# Side-chain replacements in a minibinder against a bacterial Nudix hydrolase domain-containing protein

The target was a Nudix hydrolase domain-containing protein from Bacteria.

Target sequence: MSSDHSPSPIGPVAATLAAVIHQDRILLIRRANRPDAGRWAFPGGKIRAGETIMAAAHRELTEETGVQGQAMQLFDALDVFDREPSARPLAYSHFILIAVLFRWQQGEPQAGDDALDARWFSNAELDSLDVAHSFDVVRVARRALALATTQDQAGQA

Starting minibinder sequence: DDDYEYVDSVSYSKDGLYANYFWVEKNGELYEVFALVDGEVKELDIFESEDDALNAAIAWAKR

The predicted pose of the binder on its target:
């Protein structure tokens, strides 16, 4: 009885992130707002009603960074939980975050109104970044970098 | 309650079977690490510094 009525998430809410690769680098933004304010994460956000995963990822990428990319594939799905700071009883949001791989097409990264910064990072630079804690940003970034390399090699063969 | 103050969360979907996510709250001079496990809130540990609590939560999330 009580376990069936234990605090449950608001959601799940569908969300997406854009993992954009250019010349062995990945695009990250520095978040402006909680959670993870001031930390590096992917461009992304909630999927709107009636919006496809790909359309949402393209939209968020453009809004937050000004970058345009060619969507390649979905490559990950993550659970992200975020507790409401002052809610009593316990309330938390459950996001299902769909990761989309992009190859850069055009545009220099420029942080949108909701981001403090937008930059390219190499694989080696990832270990020194203060990344978001809501999911394993470095692991996801490295998976995206590896997938892009594999696709380049397959295209050459 | 009002005595606890949310500090930060650490949420990884490691294998999805162990815990949903971890977070830190401050109560007075102490920082407590919590987890959501099988829909229930668990108290994991208490630290005297925010950094120690956050690092412990990160370590839990990566296991």
């Amino acid at each position: 009885m009580s376990s069936d009525h234990s605090p449950s998430p608001i959601g799940p809410v569908a969300a997406t992130l854009a993992a954009v690769i250019h010349q062995d680098r990945i695009l990250l933004i520095r978040r402006a707002n909680r959670p993870d304010a001031g930390r590096w994460a992917f461009p992304g956000g909630k999927i709107r009603a009636g919006e496809t995963i790909m359309a949402a990822a393209h939209r968020e990428l453009t809004e937050e960074t000004g970058v345009q990319g060619q969507a390649m594939q979905l490559f990950d799905a993550l659970d992200v939980f975020d507790r409401e700071p002052s809610a009593r009883p316990l309330a938390y949001s459950h996001f299902i975050l769909i990761a989309v791989l992009f190859r850069w097409q055009q545009g220099e990264p420029q942080a949108g109104d909701d981001a403090l910064d937008a930059r390219w990072f190499s694989n080696a630079e990832l270990d020194s970044l203060d990344v978001a804690h809501s999911f394993d940003v470095v692991r996801v970034a490295r998976r995206a970098l590896a997938l892009a390399t594999t696709q380049d090699q397959a295209g050459q063969a | 309650d009002d005595d606890y103050e949310y500090v930060d969360s650490v949420s990884y979907s490691k294998d999805g079977l162990y815990a949903n996510y971890f977070w830190v709250e401050k109560n007075g001079e102490l920082y407590e690490v919590f987890a959501l496990v099988d829909g229930e809130v668990k108290e994991l540990d208490i630290f005297e510094s925010e950094d120690d609590a956050l690092n412990a939560a990160i370590a839990w999330a990566k296991r």

All structures and binding changes described here were predicted by computation, and none was measured.

## The salt bridges and neighboring contacts

By the model's reckoning, the W23I/E25L variant was a far weaker binder than the starting design, which served as the baseline. On binder strand 2, W23 had rested against target R83 and L90, while E25 formed a salt bridge with that arginine. The variant could not be placed reliably. Losing both a broad ring and a negative charge probably left R83 poorly matched.

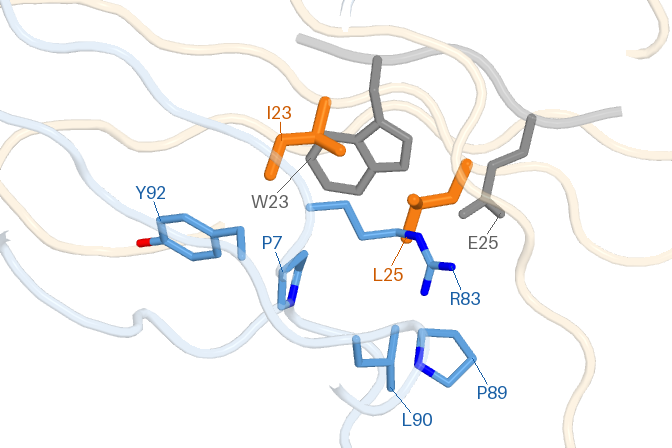
W23I and E25L near target R83, L90 and Y92, with old side chains in gray, new ones in orange and target residues in blue. Each close-up shows one of several predicted models, with close polar atoms joined by dashes; some don't hold up in repeat predictions, and the text doesn't count them.

D8S with L36M, compared with the baseline, was predicted to reduce affinity. Binder D8, on strand 1, had paired with target R39 despite lying near the like-charged target D36. Binder L36, on strand 3, had contacted target Y92. No dependable complex emerged, but relief from the repulsion may not have repaid the loss of the salt bridge.

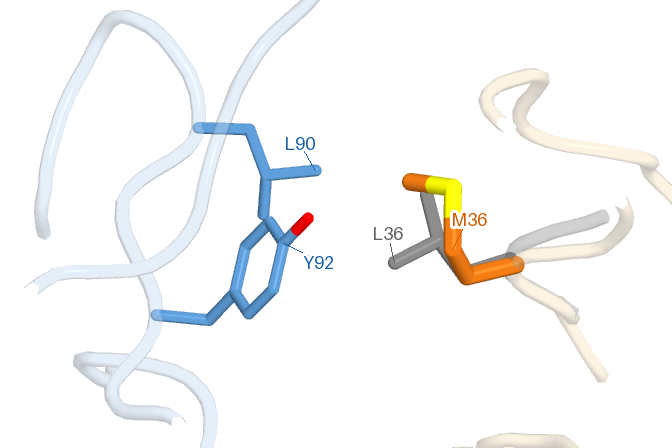
L36M beside target L90 and Y92, with the variant superimposed on the baseline pose.

Taken together, V10Q and E25Q appeared in the model to disfavor binding strongly. V10, on binder strand 1, had lain against target H133, and the variant's position was uncertain. Glutamine keeps roughly the shape of E25 without its charge, so the result was consistent with a need for the salt bridge to target R83, although the polar replacement at position 10 could also have been responsible.

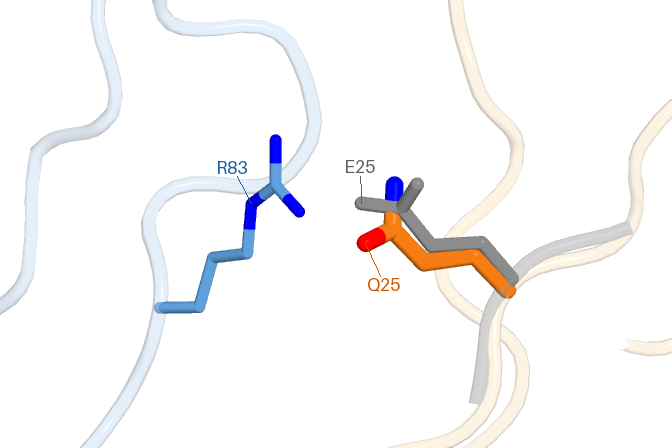
E25Q and target R83, with the variant overlaid on the baseline pose.

## The surfaces around target F81 and H133

The Y6E/S11L variant was computed to be a weaker binder than the baseline. Binder Y6, on strand 1, had covered target R83 and P85. Binder S11, in the following loop, had touched target S134 and hydrogen-bonded to the backbone of target F81, H133 and F135. The new contacts were unresolved, but leucine may have crowded this close backbone approach while glutamate gave up aromatic packing.

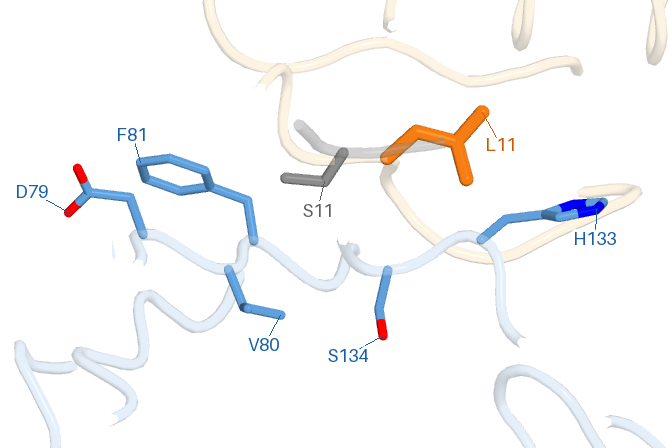
S11L among target D79, V80, F81, H133 and S134, with the variant set onto the baseline pose.

V10S with Y21W was predicted to lower affinity relative to the baseline. Binder V10 had met target H133, and Y21, on binder strand 2, had leaned on target F81 and R83. The model settled on no clear arrangement. Serine offers less nonpolar surface than valine, and tryptophan may have been too large for the tyrosine's site.

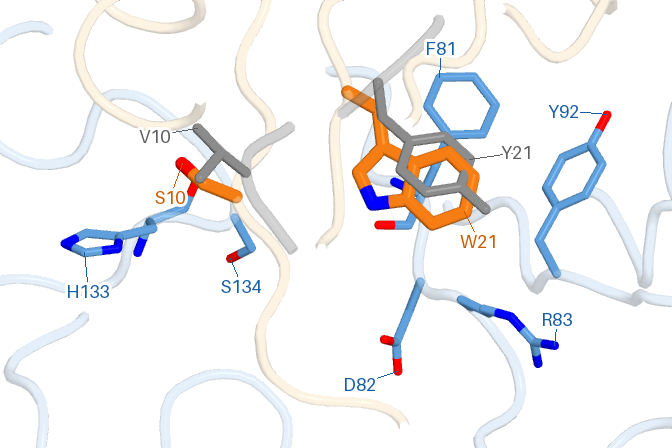
Y21W and V10S with target F81, R83, Y92 and H133.

As a pair, D8Y and S11I appeared to weaken modelled binding greatly. Tyrosine could not reproduce the salt bridge from binder D8 to target R39, and isoleucine put a branched, nonpolar group where binder S11 had approached the target backbone. Either could explain the decline, since the variant had no trustworthy placement. The starting design remained the baseline.

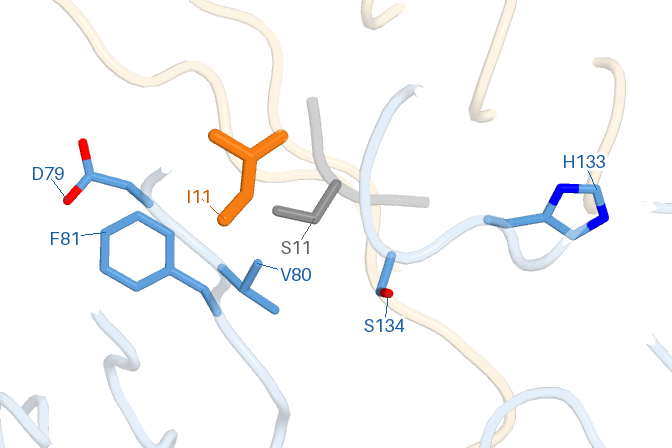
S11I with target D79, V80, F81, H133 and S134.

In the model's estimate, the N20E/L36A variant was about as good a binder as the baseline. N20, on binder strand 2, had packed against target F81, which E20 only grazed, and binder A36 no longer reached target Y92 consistently. The thinner contacts did not explain the unchanged outcome. Neither replacement was carried forward.

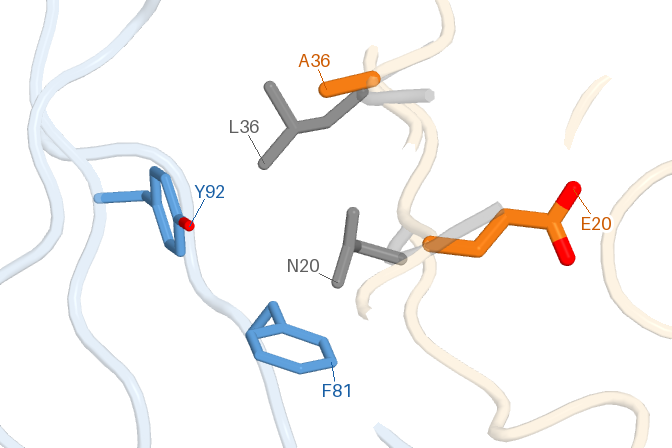
L36A and N20E with target Y92 and F81.

N20Q with V37A, compared with the baseline, was predicted to enhance affinity greatly. Binder Q20 kept the contact with target F81, while position 37, on strand 3, had no persistent target contact before or after. Binder S11 also gained a backbone-to-backbone hydrogen bond with target F81. The longer amide or the smaller alanine may have let the binder seat more closely, but their contributions were not separated. This variant became the baseline.

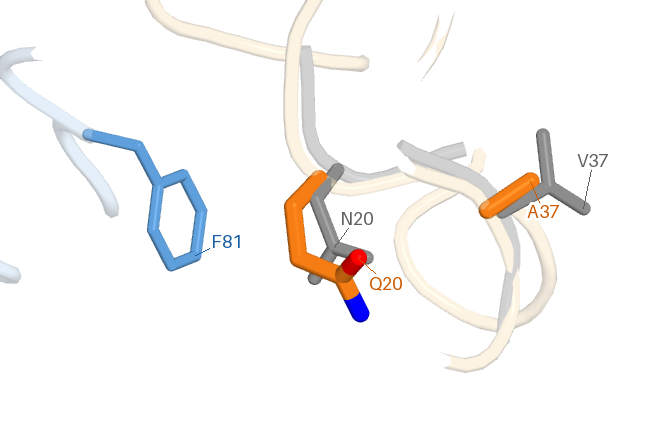
N20Q and V37A, shown with target F81.

Taken jointly, Y21F and V41Q appeared to favor binding in the model. Binder Y21 had contacted target F81, R83 and Y92 in the baseline, and F21 retained these while adding target L90. Binder V41, on strand 4, had only brushed that leucine, and Q41 made no lasting contact. Elsewhere, binder Y12 gained packing with target S134, and binder L36 with target L90. Removing the hydroxyl may have suited this largely nonpolar patch, though Q41 could also have contributed. Both replacements joined N20Q and V37A in the baseline.

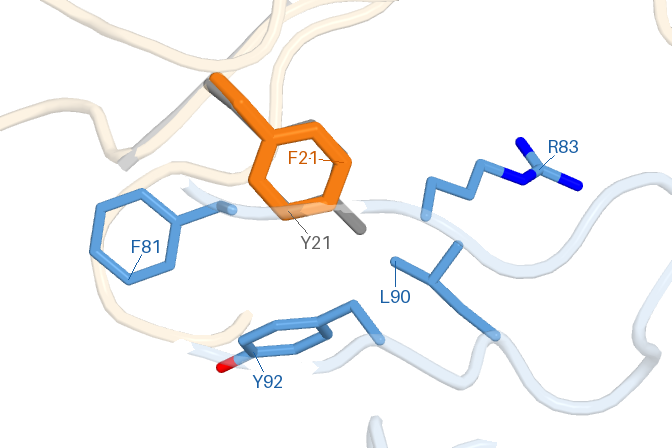
Y21F among target F81, R83, L90 and Y92.

By the model's reckoning, the S11T/W23D variant was a far weaker binder than this baseline. Binder T11 still touched target F81 but lacked the serine's hydrogen bonds to target F81 and H133. Binder D23 formed a salt bridge with target R83 while losing target L90. Binder Y12 also lost its packing with target H133 and S134, as did binder Q20 with target F81. The new charge pair apparently could not offset these losses.

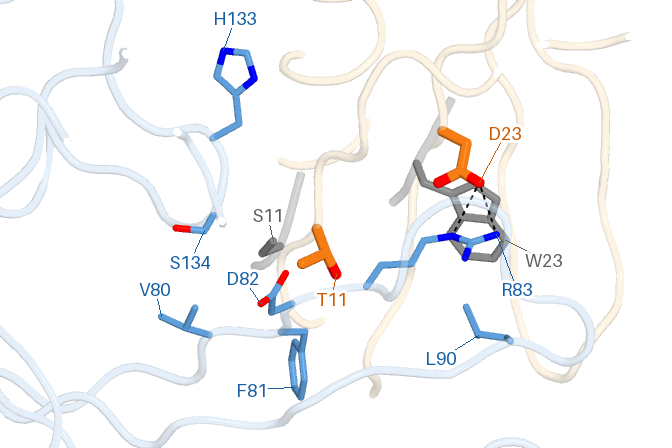
S11T and W23D with target F81, R83, L90, H133 and S134.

F21E with K62Y was predicted to reduce affinity sharply from the baseline. Binder F21 had sat among target F81, R83, L90 and Y92, whereas K62, on the binder helix, had scarcely reached target D136. No reliable bound structure was obtained. Placing a carboxylate among mostly nonpolar neighbors seemed the likelier cause, even with an arginine nearby.

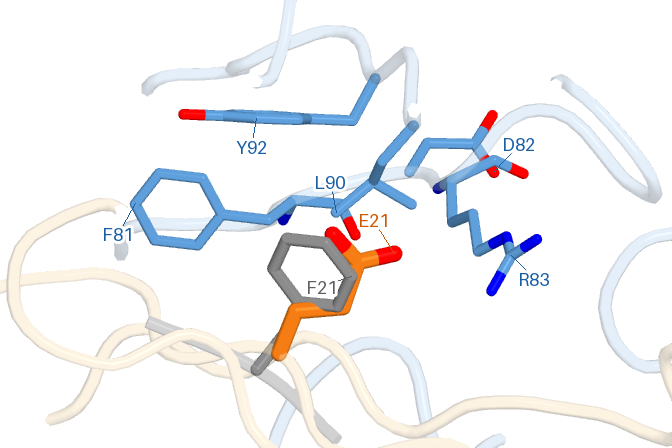
F21E near target F81, R83, L90 and Y92, with the variant superimposed on the baseline pose.

In combination, Q20I and F21D appeared highly unfavorable to computed binding. These adjacent binder positions had both engaged target F81, and the variant's orientation was left in doubt. Aspartate, like glutamate before it, exchanged the ring at position 21 for a charge that is costly to bury, although the loss of Q20 may have added to the effect.

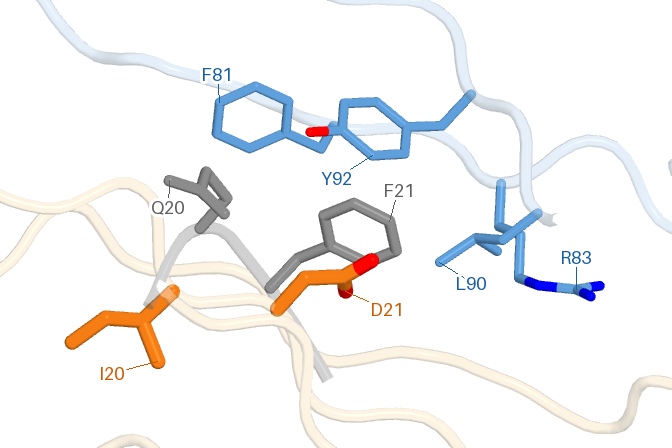
F21D and Q20I with target F81, R83, L90 and Y92.

## The aromatic contacts and target R39

The V10H/Y12L variant was modelled as a much weaker binder than the baseline. Binder H10 maintained the contact with target H133. In the binder loop, however, Y12 had spanned target H133 through D136, and L12 reached only D136. The binder shifted, so that S11 gained a hydrogen bond to the backbone of target S134 but lost its backbone pairing with target F81. Binder L36 and L54 also parted from target L90 and H133, respectively. The tyrosine ring may have helped hold the binder in register.

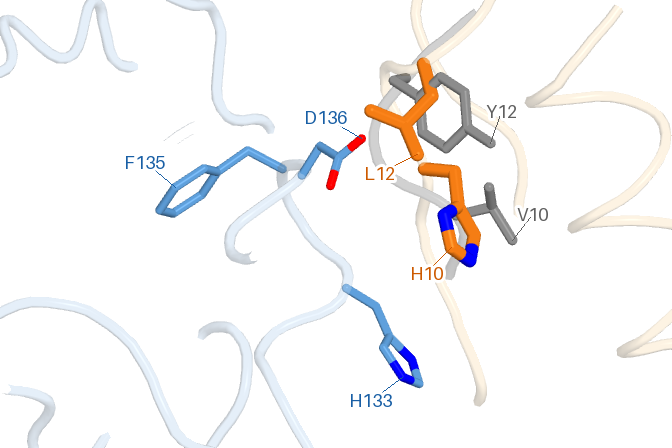
Y12L and V10H near target H133, F135 and D136, with the baseline binder overlaid on the variant's pose.

F21I with W23I, set against the baseline, was predicted to cause a large drop in affinity. The binder's rings at these positions had shared target R83 and L90. Neither isoleucine held a stable target contact, and the binder adopted a different pose. Hydrophobicity alone therefore seemed insufficient on this face of strand 2, where the reach and flatness of aromatic rings probably mattered.

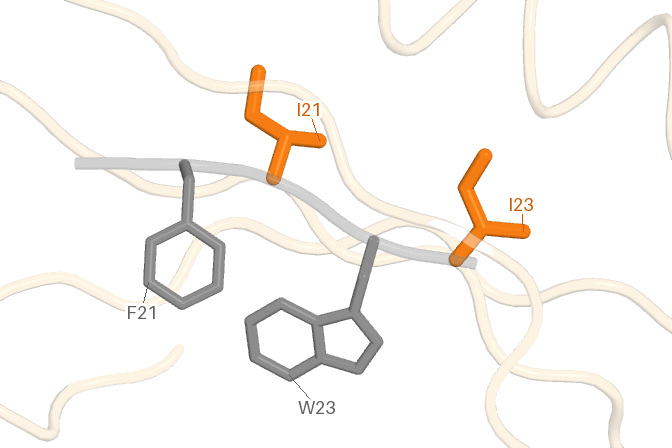
F21I and W23I, with the baseline binder overlaid on the variant's pose and no target residue near enough to be drawn.

Taken together, D8Q and W23Q appeared to disfavor predicted binding strongly. The complex could not be modelled with confidence. Glutamine can form hydrogen bonds, but it supplies neither the charge that binder D8 had offered target R39 nor the broad surface that binder W23 had presented to target R83 and L90.

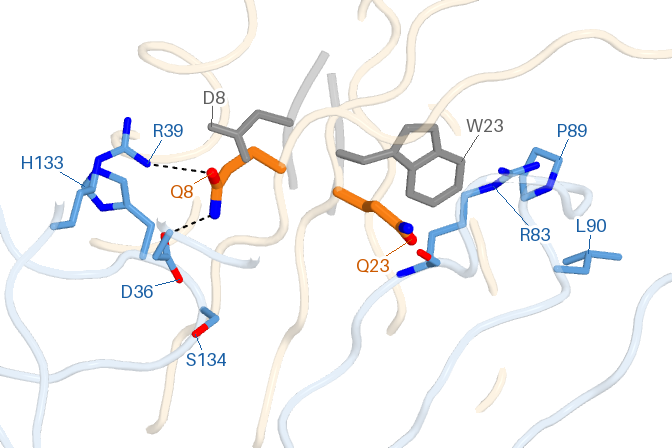
D8Q and W23Q with target D36, R39, R83 and L90.

According to the model, the Y12T/Q20I variant was a far weaker binder than the baseline. Binder T12 gave up the target H133–D136 segment and only skimmed target D79, while binder I20 lost target F81. Binder A19 and F21 picked up contacts with target F81 and D82, respectively, but binder S11 lost its backbone pairing with target F81, and binder L36 left target L90. As with leucine, a smaller residue at position 12 may have been unable to support the loop.

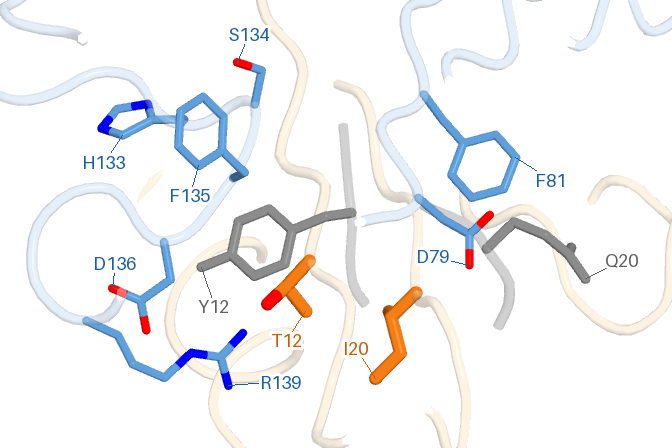
Y12T and Q20I with target D79, F81 and H133 through D136.

D8K with Q20S was predicted to diminish affinity greatly relative to the baseline. The variant had no well-defined binding geometry. Lysine would be expected to repel target R39, the former partner of binder D8, and serine may have been too short to replace binder Q20 against target F81. The baseline was retained.

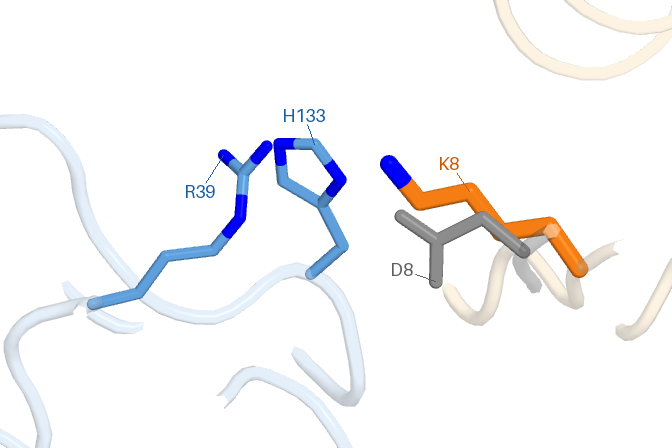
D8K with target R39 and H133.

## The interface as a whole

The best design carried N20Q, Y21F, V37A and V41Q, and was predicted to bind far more strongly than the starting design.

Final minibinder sequence: DDDYEYVDSVSYSKDGLYAQFFWVEKNGELYEVFALADGEQKELDIFESEDDALNAAIAWAKR

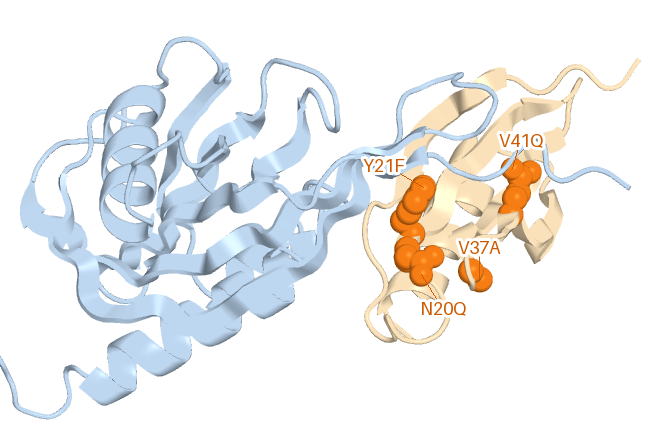
The whole final complex, with the target in pale blue, the binder in pale orange and side chains that differ from the start as orange spheres.

The predictions favored an aromatic face on binder strand 2, with F21 against target F81, R83, L90 and Y92, and W23 against target R83 and L90. Beside them, they favored glutamine at binder position 20, introduced together with A37. In the binder loop, the preferred pairing was a small S11, hydrogen-bonded to the backbone of target F81 and H133, and a broad Y12 along target H133–D136. Acidic binder residues matched the target's arginines, D8 with R39 and E25 with R83 and R88. Further packing came from binder V10, L54 and I58 on target H133, binder Y6 on target R83 and P85, and binder L36 on target P7, L90 and Y92, although alanine at position 36 had been tolerated alongside N20E.

The predictions disfavored variants that exchanged the rings at binder positions 12, 21 or 23 for nonaromatic side chains, enlarged S11, or removed the negative charge at positions 8 or 25. Because replacements were always made in pairs, each of these single-position preferences remained an inference.